Side-chain changes in a nanobody against the ferredoxin reductase component of 3-ketosteroid-9-alpha-monooxygenase

The nanobody covers a cysteine-containing loop and a neighboring, partly acidic patch on this actinomycete protein. All structures and binding outcomes here are predictions, with no experimental affinity data behind them.

Target: MVVQLDGETHTVSWPRHAKLLDVLLDRGLDAPFSCREGHCGACACTLRRGKVNMEVNDVLEQQDLDEGLILACQSRPETDSVEVTYDE

Starting nanobody: EVQLVESGGGLVEAGGSLRLSCVASGLTVSTSAMAWFRQVPGQEREFVSHIWGKRGFTYYADSVKGRFTISRDNAKNAMYLQMNELKPDDTAVYYCAAAPKPPRDAQNSGNFLFWGQGTQVTVSS

Co-folded model of the target and the binder:
């Protein structure tokens, strides 16, 4: 997968069962978060390519989903190729 | 230059209400990560609530959830904390805090860049 964070682009391995935030933090990336439970929106980023599943989403409404927002703390990949950005 | 100015603290009886205000200059509240922290002398600053994002996503510490409400007014460039059902354990100096974007671990006070001077809240039994 590809992630854009703080003006830099990173290529990271994202296993099908792993949450995005965990993968980013395990790589030492400075990804934003607060609750890590799907309630606060602090971990939100924009999905540019691919598809994800969110386990819990108590904060993003349909308008947010239509704009491509996902919760990094709750997302697992559905497709082999995924690209996200924090820089929007 | 960024400045955050808190107001609205005071003495209140248990069960009462207070509304805190934080007026910002030098940054835009609607585009910043904004938070309330509180501190009792001799303890670290404790997370109370935060708000950020275009839609104003909110979150609360378990100890205040259901009693406190964070909000903001973009026209006044201000953030508020409505505190209801106050308890003696809520007695603390309350701080307004800000960062230009959501920080890692936003419940950690060390990850916020700008701070107000604080306003005292005292809840008597």
């Amino acid at each position: 997968m590809v992630v854009q964070l703080d003006g830099e682009t990173h290529t990271v391995s994202w296993p099908r069962h792993a949450k995005l935030l965990d993968v980013l933090l395990d790589r030492g990336l400075d990804a934003p978060f607060s609750c890590r439970e799907g309630h606060c929106g602090a971990c939100a980023c924009t999905l540019r390519r691919g598809k994800v599943n969110m386990e819990v989403n108590d904060v993003l409404e349909q308008q947010d989903l239509d704009e491509g927002l996902i919760l990094a703390c709750q997302s697992r990949p559905e497709t082999d190729s995924v690209e996200v950005t924090y820089d929007e | 230059e960024v400045q955050l100015v808190e107001s609205g603290g005071g003495l209140v009886e248990a069960g009462g209400s207070l509304r805190l205000s934080c007026v910002a200059s030098g940054l835009t509240v609607s585009t910043s990560a904004m938070a309330w922290f509180r501190q009792v002398p001799g303890q670290e600053r404790e997370f109370v609530s935060h708000i950020w994002g275009k839609r104003g996503f909110t979150y609360y510490a378990d100890s205040v959830k259901g009693r406190f409400t964070i909000s903001r007014d973009n026209a006044k460039n201000a953030m508020y904390l409505q505190m209801n059902e106050l308890k003696p354990d809520d007695t603390a100096v309350y701080y307004c805090a800000a960062a230009p974007k959501p920080p890692r671990d936003a419940q950690n006070s060390g990850n916020f860049l700008f701070w107000g001077q604080g306003t005292q809240v005292t809840v008597s039994s």

Numbering is sequential along each chain, not by antibody convention. Initially, CDR3 follows the target loop around Phe33, while CDR2 reaches from target Ser34 to Asp64. Each mutant is built on and compared with the template, meaning the best design so far. The changes are always in the binder.

The first mutant combines F57W and R104H. In CDR2, Phe57 rests on target Gly41, Val59 and Leu60; in CDR3, Arg104 lies against target Phe33 and forms a salt bridge with Asp30. Introduced into the template, the pair produces a predicted gain in binding and is kept. Trp57 covers the same residues with a larger ring, while His104 trades the salt bridge for a hydrogen bond to the target's Ala31 backbone. Either could be responsible.

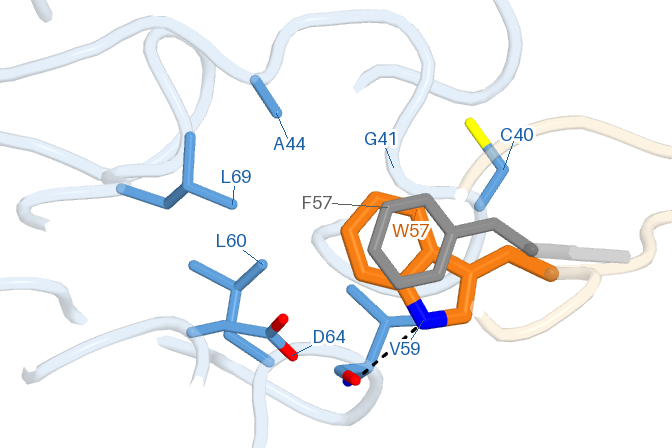
F57W beside target Gly41, Val59 and Leu60, with the old side chain gray, the new one orange and target residues blue. Throughout, dashed lines are the polar contacts of just the one model drawn; a bond that most other predictions lack is treated as absent in the text.

K101G and P103Y are both in CDR3, where Lys101 pairs with target Asp6 and Pro103 makes a backbone hydrogen bond with target Phe33. Computationally, this mutant binds far less favorably than the template. No reliable pose emerges, so lost charge, added flexibility and added bulk are only possible explanations.

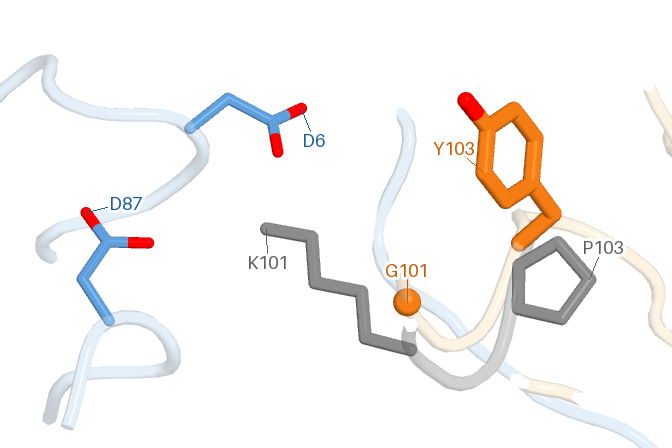
P103Y and K101G, with target Asp6 and Asp87.

G56D and W57R alter a glycine without steady target contact and the tryptophan over target Gly41, Val59 and Leu60. The predicted effect on binding is detrimental. Asp56 makes no steady contact either, and Arg57 gains a salt bridge to target Asp64 but keeps only Val59 of the old three. Charge seems a poor substitute for a ring on this nonpolar patch.

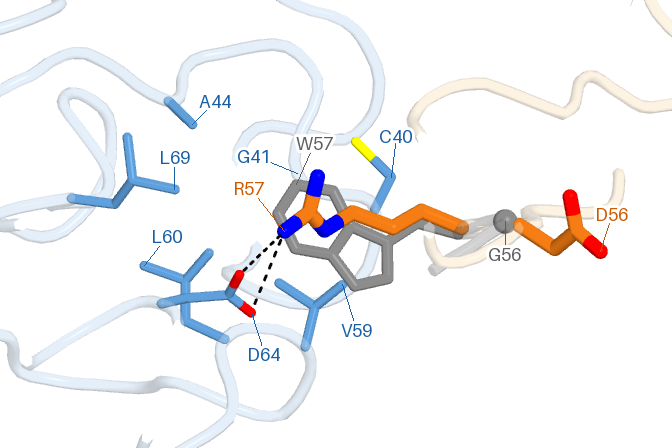
W57R and G56D, with target Val59, Leu60 and Asp64.

Next come R55T and P102F. Arg55 forms salt bridges with target Glu61 and Asp64, and Pro102 touches target Ala42. All told, the mutant is expected to bind much more weakly. Thr55 loses those bridges, and although Phe102 reaches target Pro32, Ser34 and Ala42, the backbone bond from binder Pro103 disappears. Both lost charge and a displaced CDR3 may contribute.

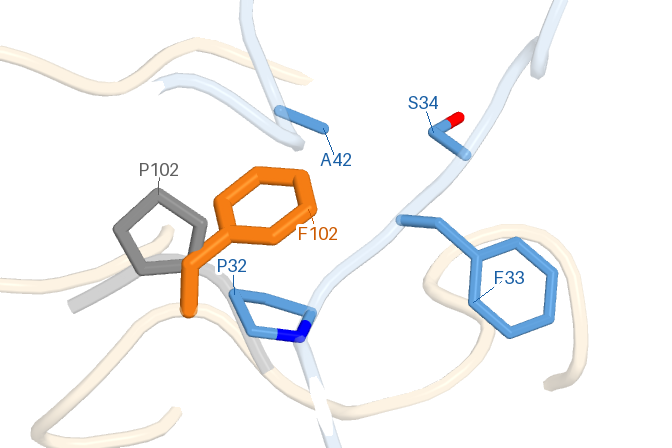
P102F, with target Pro32, Phe33, Ser34 and Ala42.

P102R and D105G replace the proline on target Ala42 and an aspartate that lies against target Phe33 and bonds to its backbone. Together they produce a large predicted loss in binding. Arg102 finds a salt bridge to target Asp6, while Gly105 keeps the backbone bond but has no side chain to pack. Exchanging a proline and introducing a glycine may leave the loop too flexible.

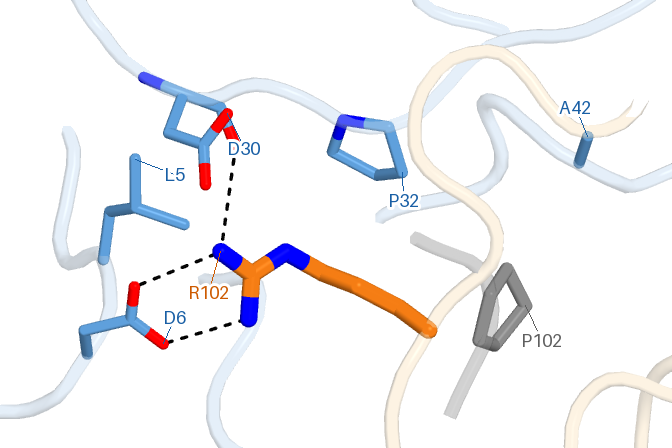
P102R, with target Asp6, Pro32 and Ala42.

T58D changes a CDR2 threonine that grazes target His39, and P102E again replaces the proline on target Ala42. In the model, this mutant compares unfavorably with the template. Asp58 stays peripheral and Glu102 touches target Pro32 and Ala42, but binder Trp52 loses its contacts with target Cys40 and Ala42. Two extra negative charges may also be unwelcome on an acidic target.

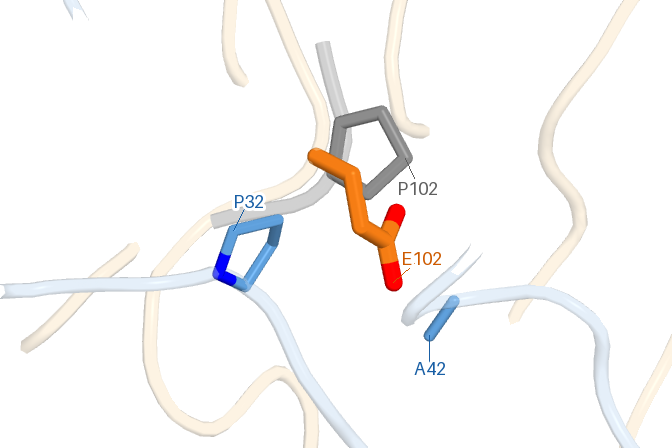
P102E, with target Pro32 and Ala42.

H104F and D105N change two residues lying against target Phe33, with His104 also bonded to the target's Ala31 backbone. The computed effect is about neutral, and the template stays. Phe104 gives up that bond but reaches target Leu25, perhaps an even trade. Asn105, shaped much like aspartate, preserves the old contacts.

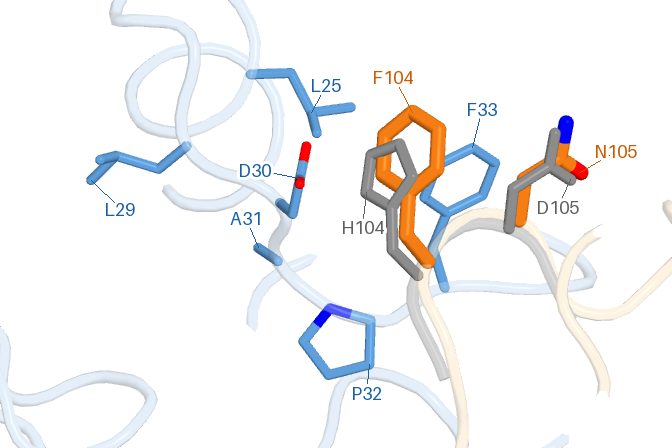
H104F and D105N, with target Leu25, Ala31 and Phe33.

R55K and Y59W involve the arginine paired with target Glu61 and Asp64 and the CDR2 tyrosine on target Cys35, His39 and Cys40. Overall, the mutant is predicted to bind more weakly. Lys55 keeps both salt bridges but not arginine's packing. Trp59 touches the same residues, yet binder Asp105 loses its backbone bond, so the larger ring may shift the fit.

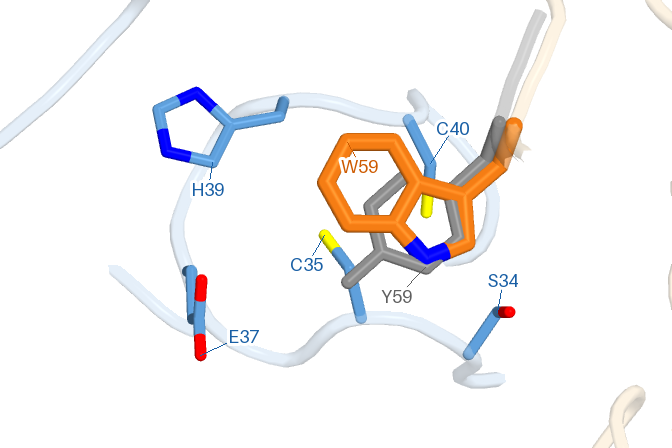
Y59W, with target Cys35, His39 and Cys40.

W57F restores the original ring over target Gly41, Val59 and Leu60, alongside D105N at the aspartate against target Phe33. The pair produces a loss in modelled binding. Phe57 leaves Gly41 and touches target Asp64, and binder Pro103 loses its backbone bond. Asn105 keeps its contacts and was tolerated earlier, which makes the smaller ring the likelier cause.

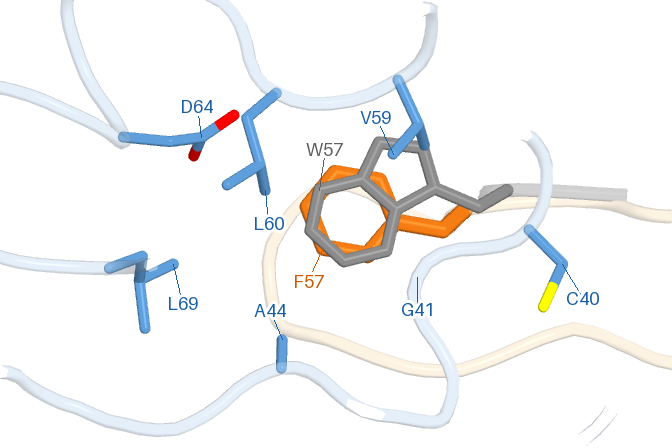
W57F, with target Gly41, Val59, Leu60 and Asp64.

A33F changes a CDR1 alanine with no steady target contact, and K54P removes a CDR2 lysine paired with target Glu67. Computationally, this mutant binds more favorably, and it becomes the template. The binder's new Phe33 settles on target Ala42, which binder Trp52 vacates, while Pro54 only brushes target Asp64. New packing or a stiffer CDR2 may outweigh the lost salt bridge.

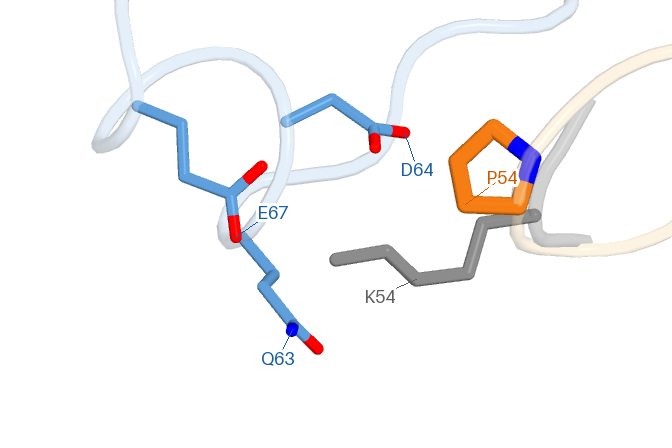
K54P, with target Gln63, Asp64 and Glu67.

H50P and Y59F both lie in CDR2. His50 hydrogen-bonds to target Ser34 and touches Cys40, and Tyr59 covers target Cys35, His39 and Cys40. The predicted effect is severely detrimental. Pro50 has no steady contact, and binder Gln107 switches from the Ser34 side chain to its backbone. Phe59 still covers both cysteines, so disruption around the serine is the more obvious suspect.

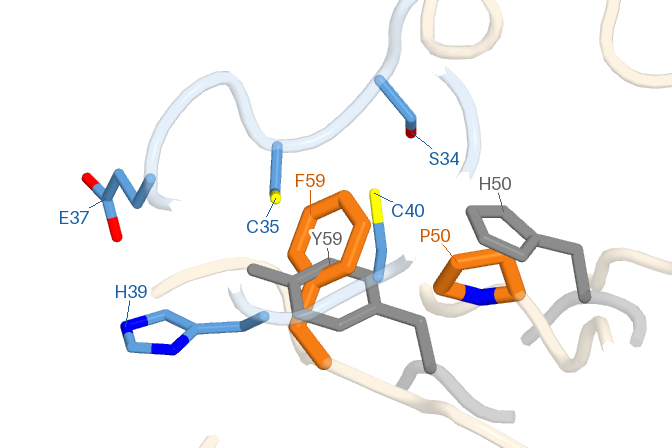
Y59F and H50P, with target Ser34, Cys35 and Cys40.

H50M and Y59I put aliphatic side chains in place of the same histidine on target Ser34 and tyrosine on the target cysteines. All told, the mutant is expected to bind far more weakly. The pose is too uncertain to read contacts from, though methionine would be unlikely to reproduce histidine's hydrogen bond.

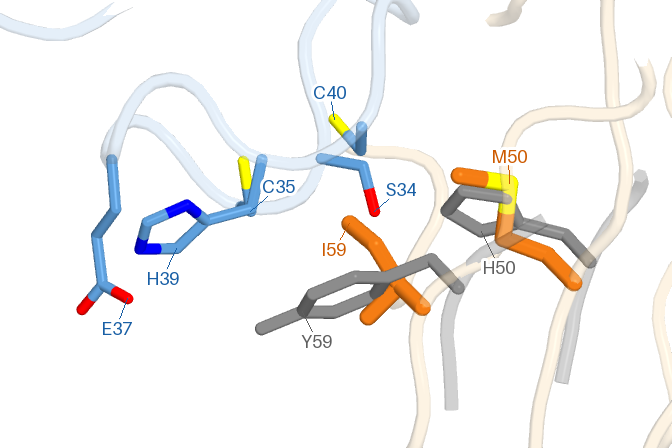
Y59I and H50M, with target Ser34, His39 and Cys40.

A99V and P103A are in CDR3, where Ala99 has no steady target contact and Pro103 bonds to the target's Phe33 backbone. They produce a predicted gain in binding and are carried forward. Val99 still makes no steady contact, and Ala103 keeps the bond. Binder Trp57 now also reaches target Ala44 and Leu69, and binder Pro102 moves from target Ala42 to Pro32, suggesting an indirect benefit from reseating the loops.

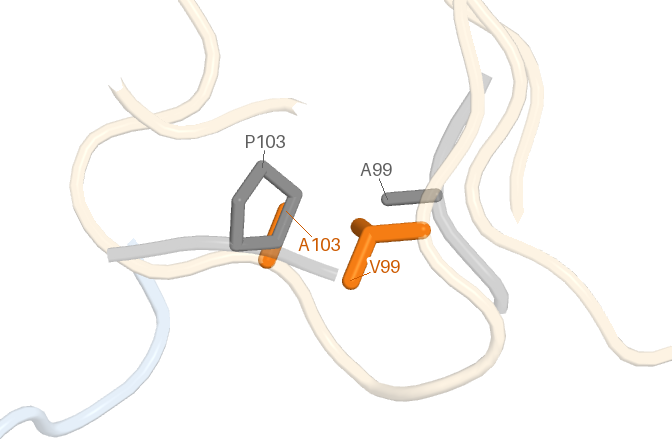
P103A and A99V, with no target residue near enough to be drawn.

Y59D and P102N replace the tyrosine on target Cys35 and Cys40 and the proline on target Pro32. In the model, binding is comparable to that of the template, which is retained. Asp59 loses Cys35 but hydrogen-bonds to target His39, possibly compensating, and the compact Asn102 still touches Pro32. Neither a ring at 59 nor a proline at 102 appears indispensable.

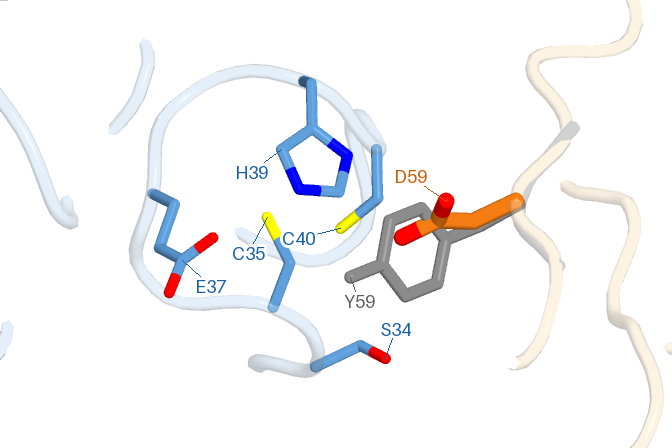
Y59D, with target Cys35, His39 and Cys40.

Y59L and D105G change the tyrosine on the target cysteines and the aspartate against target Phe33. The computed effect is detrimental. Leu59 touches both cysteines, while Gly105 again keeps its backbone bond without the packing. That recurring loss may matter, although leucine could share the blame.

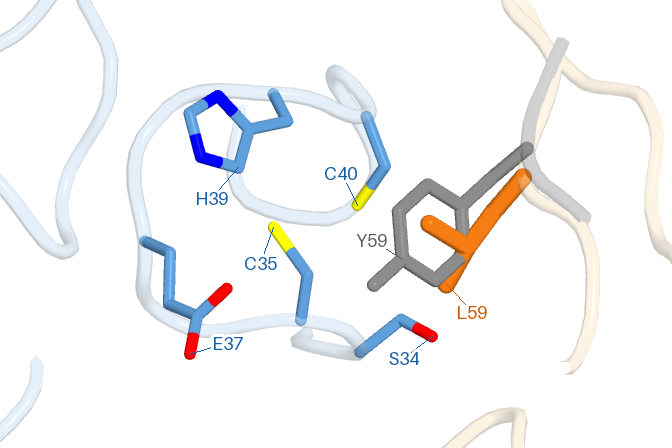
Y59L, with target Cys35 and Cys40.

H50A and Q107N shorten the two binder side chains that hydrogen-bond to target Ser34. Overall, the mutant is predicted to bind much more weakly. No dependable pose is found; plausibly the shorter side chains cannot reach the serine.

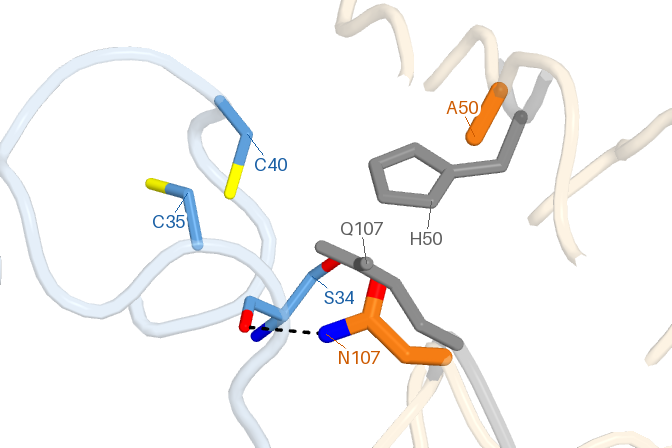
Q107N and H50A, with target Ser34, Cys35 and Cys40.

The best design overall carries A33F, K54P, F57W, A99V, P103A and R104H. It is predicted to bind far better than the starting nanobody, with a confidently modelled interface.

Final nanobody: EVQLVESGGGLVEAGGSLRLSCVASGLTVSTSFMAWFRQVPGQEREFVSHIWGPRGWTYYADSVKGRFTISRDNAKNAMYLQMNELKPDDTAVYYCAAVPKPAHDAQNSGNFLFWGQGTQVTVSS

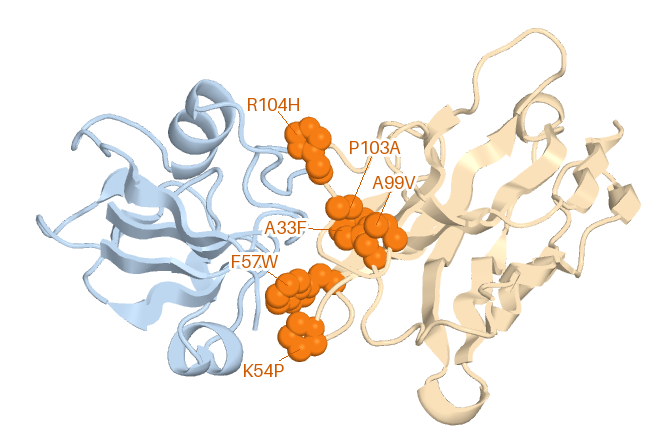
The final complex, with the target pale blue, the binder pale orange and side chains that differ from the start as orange spheres.

Since the changes came in pairs, individual preferences remain inferences. The predictions favor a binder that holds target Ser34 with His50 and Gln107 and bonds to the target's Phe33 backbone through residues 103, 105 and 106. Against that same target phenylalanine, they favor histidine or phenylalanine at binder position 104 and aspartate or asparagine at 105. They also favor binder Trp57 across target Gly41, Ala44, Val59, Leu60 and Leu69, and the binder's own Phe33 on target Ala42. At the acidic edges, binder Arg55 pairs with target Asp64 and Glu67, and binder Lys101 with target Asp6.

Binder position 59 seems to suit tyrosine on the target cysteines or aspartate bonded to target His39, and position 102 a compact proline or asparagine. The predictions argue against replacing binder His50 or Arg55, giving up the tryptophan at 57, putting bulky or charged residues at 102, and placing glycine at 101 or 105. A new salt bridge alone is no guarantee of better predicted binding.